Engineer: The target is a 3CxxC-type domain-containing protein from Sordariomycetes: MSTETRFSFMFPSLHDEIVDAVTEDMGEPWFNHDEDDVHADNEYATHVMGRFTCDNPTCSKGSWGSKKVAILIQRYRNNGYNAIVFNQRCGSCNALGTFEIDEKSYIERVAYRLKKWAGVRMERQPYSTKKGLPHRRELCEGCRLGYCQEG

The starting minibinder is: SREKELRKKALYFIMYMFGQPNEDGEVFERMLELVRELGISNEEAVKAELRRLLKEMYGNEYSEEEIEFMVDVAFEILKNMVREEIEEQQ

The two are predicted to dock like this:
Amino acid sequence: MSTETRFSFMFPSLHDEIVDAVTEDMGEPWFNHDEDDVHADNEYATHVMGRFTCDNPTCSKGSWGSKKVAILIQRYRNNGYNAIVFNQRCGSCNALGTFEIDEKSYIERVAYRLKKWAGVRMERQPYSTKKGLPHRRELCEGCRLGYCQEG
Amino acid sequence: SREKELRKKALYFIMYMFGQPNEDGEVFERMLELVRELGISNEEAVKAELRRLLKEMYGNEYSEEEIEFMVDVAFEILKNMVREEIEEQQ
Repeated sequence: MSTETRFSFMFPSLHDEIVDAVTEDMGEPWFNHDEDDVHADNEYATHVMGRFTCDNPTCSKGSWGSKKVAILIQRYRNNGYNAIVFNQRCGSCNALGTFEIDEKSYIERVAYRLKKWAGVRMERQPYSTKKGLPHRRELCEGCRLGYCQEG
Repeated sequence: SREKELRKKALYFIMYMFGQPNEDGEVFERMLELVRELGISNEEAVKAELRRLLKEMYGNEYSEEEIEFMVDVAFEILKNMVREEIEEQQ
């Protein structure tokens, strides 16, 4: 129905945290408050975390957490960006709700994407071996012997 | 322009589906799987489902031609999501 405008949220108050996270690597970004701006030159969809609260005051569930909250990160010219987080429907009431974002997940996802778009090399494992050793078991004597890491 | 507005509408439709944990989310995941397999019949099947959903959601607000444009855009968005999924695994 209407829309509405509660299909999504923006978090401009987290912009200073994004600036702190990326400026040394790519220069200072600016936050585009206009969620209707059609001039994004790149975009990326991923997930953040948080907790929704159902807007229905008689809802029997009340609230739920999610690790798969949709976020769309968009880039604009001159180091611009926005990040739009999308609401979920309550499983009981099918109503939309309010959302309390996990700020750490937001900052991590947005900063990573902005830096990647700027060409910053993002290595999570400097020796890209799969040293992630497999699962460990009683047999994980193998992990101690070094052949659990495979990549 | 009107086309840019329709493109944004299609994008937001995809993001809404992408974020749902319910039946809509299951439909979305099935469409992504068909896109991962790539094939002419898969493209047509995915577009048929997108068309059905977009008509259900926006058919009263947009012409048949506008809906078809949004179907094409939504499909391109799905392809891009799969491509980026692969890139993130590298």

Analyst: All structures and outcomes here are computed predictions, with no experimental confirmation.

Engineer: For round one, would swapping the starting binder for the M15->Q, F18->A, E88->L variant improve our hit?

Analyst: No, it's a large predicted setback. The binder's M15 and F18, in helix 1, originally cover a largely nonpolar target patch including A45, A70, L72 and F86, while its E88 pairs with target R113 and K116. The variant can't be placed reliably, and no single substitution can be blamed.

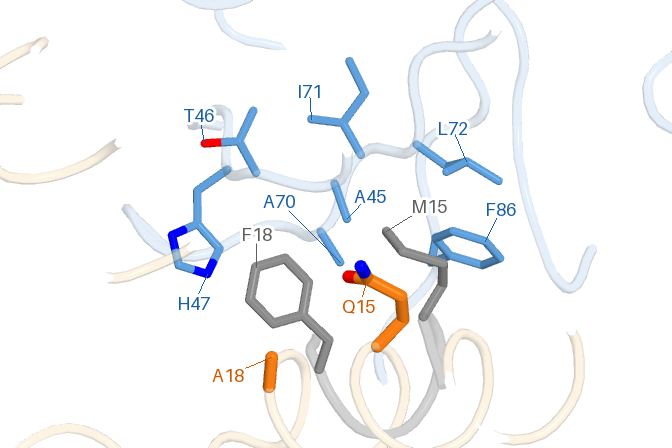
M15->Q and F18->A near target A45, H47, L72 and F86, with old side chains gray, new ones orange and target residues blue. In every panel, a dashed line is a polar contact in that particular model; the description keeps to bonds found in a majority of the models.

Engineer: Describe the change in predicted affinity from K4->L, Y12->H and E87->K.

Analyst: Predicted affinity holds about steady, so the parent sequence stays. Leucine inherits the lysine's contact with target V38. Histidine keeps target F86 but loses the tyrosine's contacts with target I84 and the E35 backbone. Binder position 87 has no lasting contact either way.

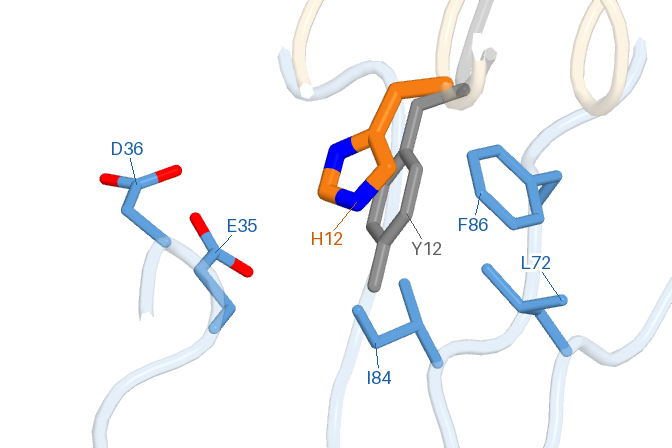
Y12->H, overlaid near target E35, I84 and F86.

Engineer: Can I order F13->V with E61->Q without worrying about losing binding?

Analyst: Yes, binding is predicted to improve, and this becomes the parent sequence. Neither position holds the target before or after, so the effect seems indirect. The binder shifts, and its E84, in helix 4, gains salt bridges to target R113 and K116.

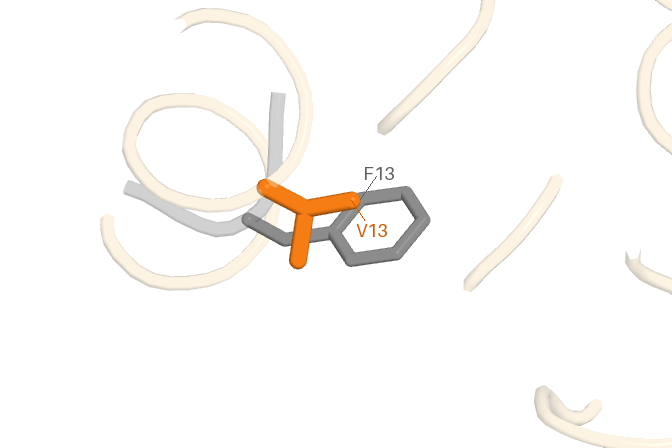
F13->V, with no target residue close enough to draw.

Engineer: Predict the effect of K4->Y, M15->I and Q89->D on complex formation.

Analyst: It's predicted to be strongly disfavored. Tyrosine keeps target V38 and adds L145, while aspartate loses a faint contact with target R136. Isoleucine retains target L72 and F86 but misses A45, perhaps because its branched shape fits less well than flexible methionine.

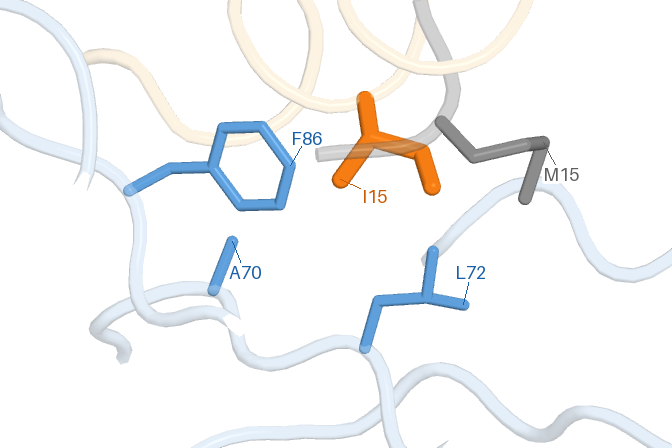
M15->I, overlaid near target A70, L72 and F86.

Engineer: Report the expected binding of E88->L with Q89->M relative to the parent sequence.

Analyst: It's expected to be greatly impaired. In this parent, binder E88 has no stable partner and binder Q89 only grazes target R136. Neither replacement engages the target, so their contacts don't explain the drop.

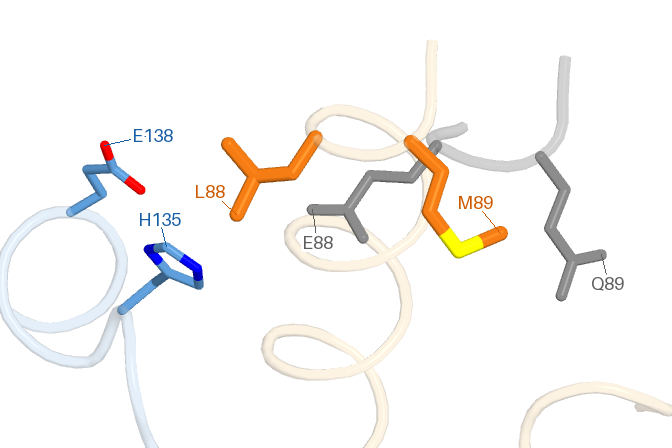
E88->L and Q89->M, overlaid near target H135 and E138.

Engineer: Would K8->R, M15->F and E85->N make a stronger or weaker candidate?

Analyst: Much weaker, the prediction suggests. Arginine trades target D36 for E43, Q74 and Y147, and asparagine brushes target E138. Phenylalanine keeps methionine's partners, but the binder's neighboring L11 and F18 lose packing. The bulkier side chains may displace helix 1.

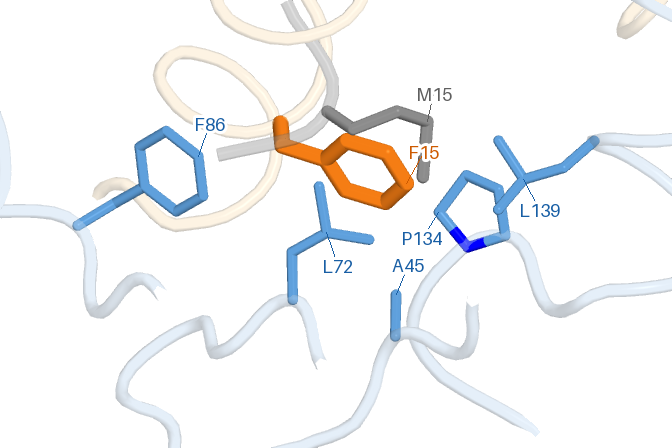
M15->F, overlaid near target A45, L72, F86 and L139.

Engineer: Would switching to E84->R, E85->S and E88->Q improve our hit?

Analyst: No, it's a predicted setback, with a different pose. Binder position 84 gives up target Y44, R113 and K116 for a glancing contact with R137. Arginine plausibly clashes with the positive charges that attracted glutamate. The other two positions stay unengaged.

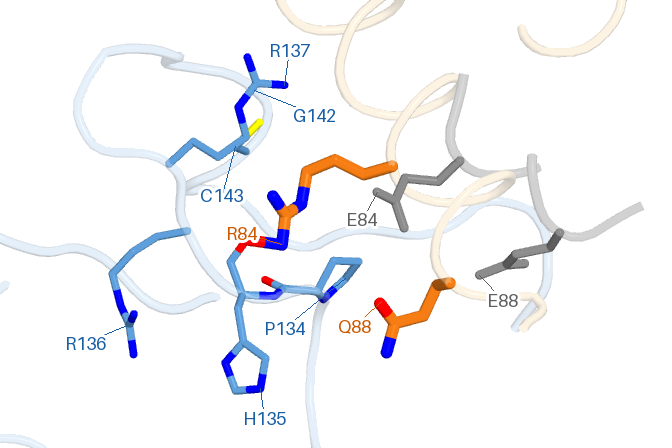
E84->R and E88->Q, overlaid near target H135, R136 and R137.

Engineer: How does predicted affinity change with F18->Y, N22->S and E87->L?

Analyst: Predicted affinity falls sharply. Binder F18 lies against target A45, T46, H47 and A70, whereas tyrosine keeps only H47, suggesting the site accommodates a hydroxyl poorly. The other substitutions alter only marginal contacts, though they may contribute.

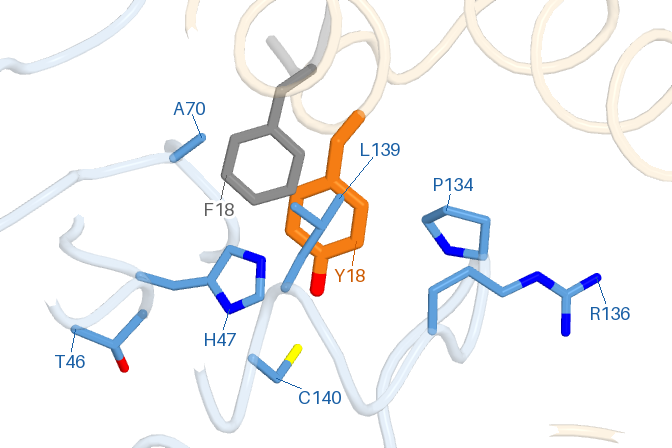
F18->Y near target T46, H47 and A70.

Engineer: Can I order K4->N, Y16->A and P21->Q without losing binding?

Analyst: Yes, binding is expected to hold roughly steady, though the parent sequence stays. Alanine loses the tyrosine's packing against target F7 and its hydrogen bond to target R89. Binder positions 4 and 21 loosen from target V38 and Q88. The binder's Y12 now reaches target F7, which may compensate.

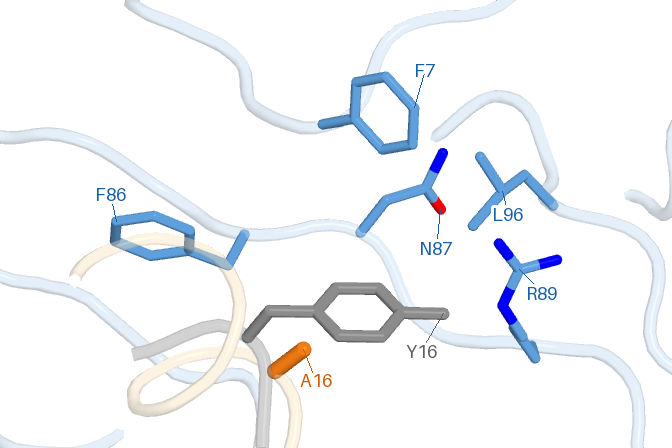
Y16->A near target F7, R89 and L96.

Engineer: Predict what L11->T with F18->T does to complex formation.

Analyst: It's predicted to be heavily disfavored. Binder position 11 goes from resting on target L72 to skimming it, and binder position 18 loses its whole patch. Threonine is probably too small and polar to cover this strand surface.

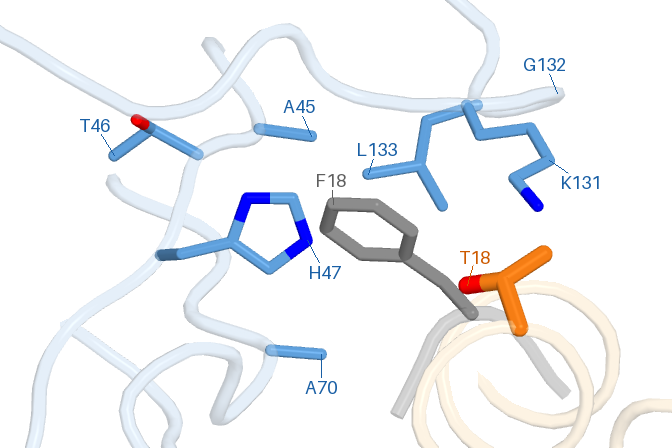
F18->T near target A45, T46, H47 and A70.

Engineer: How should V13->I, F18->M and E26->I compare with the parent sequence?

Analyst: Predicted binding is impaired. Binder positions 13 and 26 remain out of contact, and methionine holds none of phenylalanine's partners around target H47. Hydrophobicity alone seems insufficient there; the flat ring may matter.

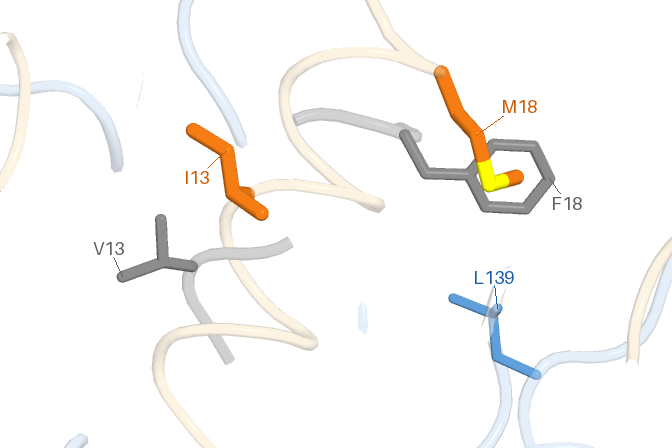
F18->M and V13->I, overlaid with target L139 in view.

Engineer: Is the Q20->F, P21->I, M81->D variant a stronger or weaker candidate?

Analyst: Far weaker as modelled, and differently seated. In the binder's loop, Q20 hydrogen-bonds to the backbone of target N87 and R89; phenylalanine's side chain can't, and merely leans on R89. Isoleucine loosens proline's contact with target Q88, and aspartate loses light contacts with target Y44 and A45.

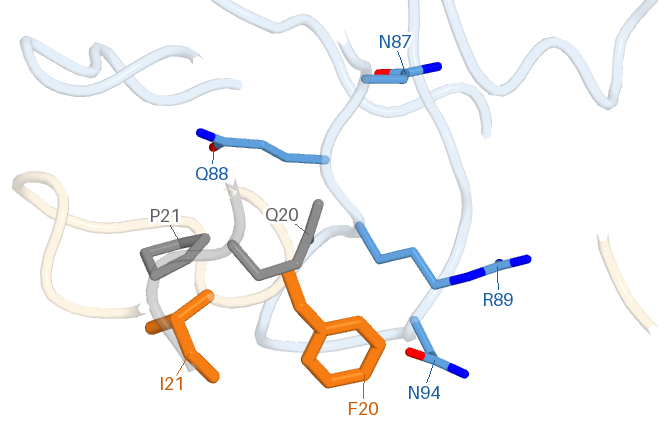
Q20->F and P21->I near target N87, Q88 and R89.

Engineer: Would adopting K8->M, L11->P and E85->K improve our hit?

Analyst: No, this round is a major predicted setback. Methionine keeps target D36 and adds D37, and binder position 85 stays free. Proline loses target L72 and, lacking a backbone NH, may distort helix 1, which would explain why binder F18 also loses packing.

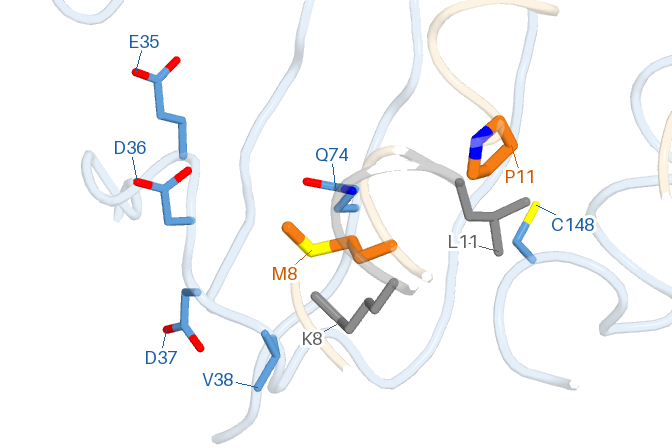
K8->M and L11->P, overlaid near target D36, D37 and Q74.

Engineer: Describe the change in predicted affinity from K8->A with M15->L.

Analyst: Predicted affinity falls steeply. In the parent, the lysine meets target D36 and the methionine spans target A45, L72 and F86. The variant has no trustworthy placement, so its contacts can't tell us which substitution matters.

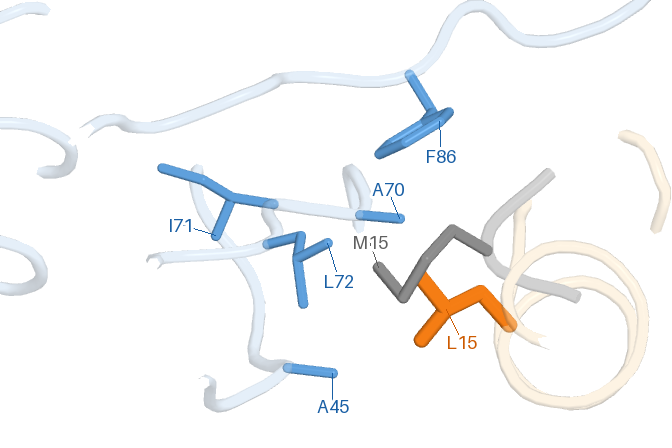
M15->L, laid onto the parent's pose near target A45, L72 and F86.

Engineer: Can I order Y16->F, D24->A and N60->G without risking binding?

Analyst: Yes, predicted binding improves, making this the parent sequence. Phenylalanine gives up the hydrogen bond to target R89, keeps target F7 and adds N87 and L96. A nonpolar ring may suit that patch, but the other two substitutions, though out of contact, could share the credit.

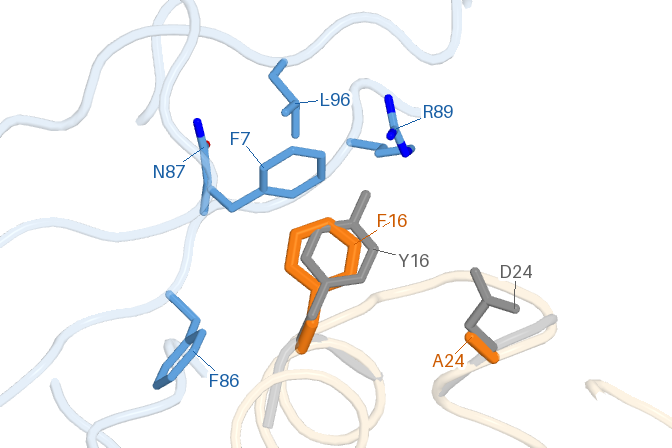
Y16->F and D24->A, with target F7, N87, R89 and L96.

Engineer: Predict the effect of R36->K, E84->K and E88->R on complex formation.

Analyst: It's predicted to be disfavored. Binder position 84 loses target Y44, R113 and K116, again consistent with charge repulsion. Binder position 88 loses a backbone hydrogen bond to target R124, while binder position 36 remains uninvolved.

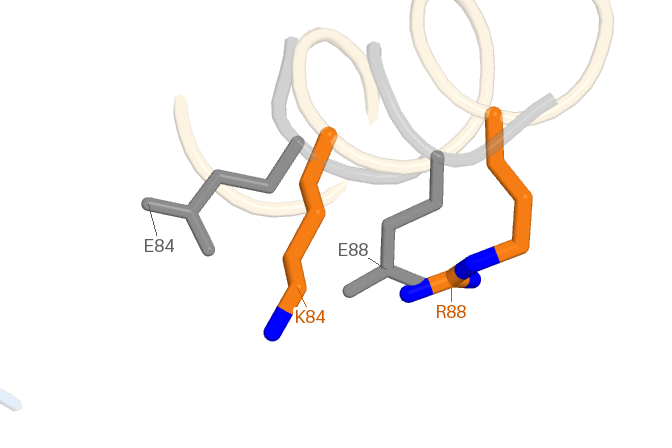
E84->K and E88->R, overlaid with no target residue close enough to draw.

Engineer: Which design is best overall?

Analyst: The one carrying F13->V, Y16->F, D24->A, N60->G and E61->Q, predicted to be far better than the start, with a confidently modelled interface: SREKELRKKALYVIMFMFGQPNEAGEVFERMLELVRELGISNEEAVKAELRRLLKEMYGGQYSEEEIEFMVDVAFEILKNMVREEIEEQQ

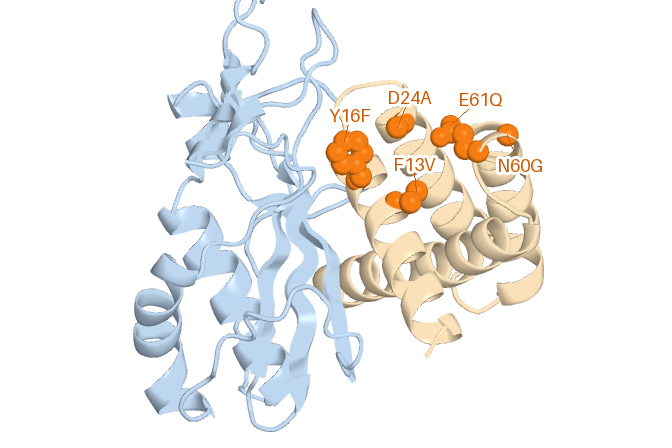
The final complex, with the target pale blue, the binder pale orange and side chains that differ from the start as orange spheres.

Engineer: What does this target want from a binder?

Analyst: The predictions favor a nonpolar face on binder helix 1: L11, M15 and F18 over the target strands bearing A45, H47, L72 and F86, with binder Y12 alongside. Every variant replacing one of those three fares worse, even with similar side chains, although no substitution appears alone.

They also favor a hydrogen-bonding Q20 in the binder's loop, and an acidic E84 on its helix 4 facing target R113 and K116. Binder positions 4 and 16 seem more forgiving, with phenylalanine at 16 in the best design. The predictions argue against proline in helix 1, polar or reshaped side chains at binder positions 11, 15 and 18, and positive charge at 84.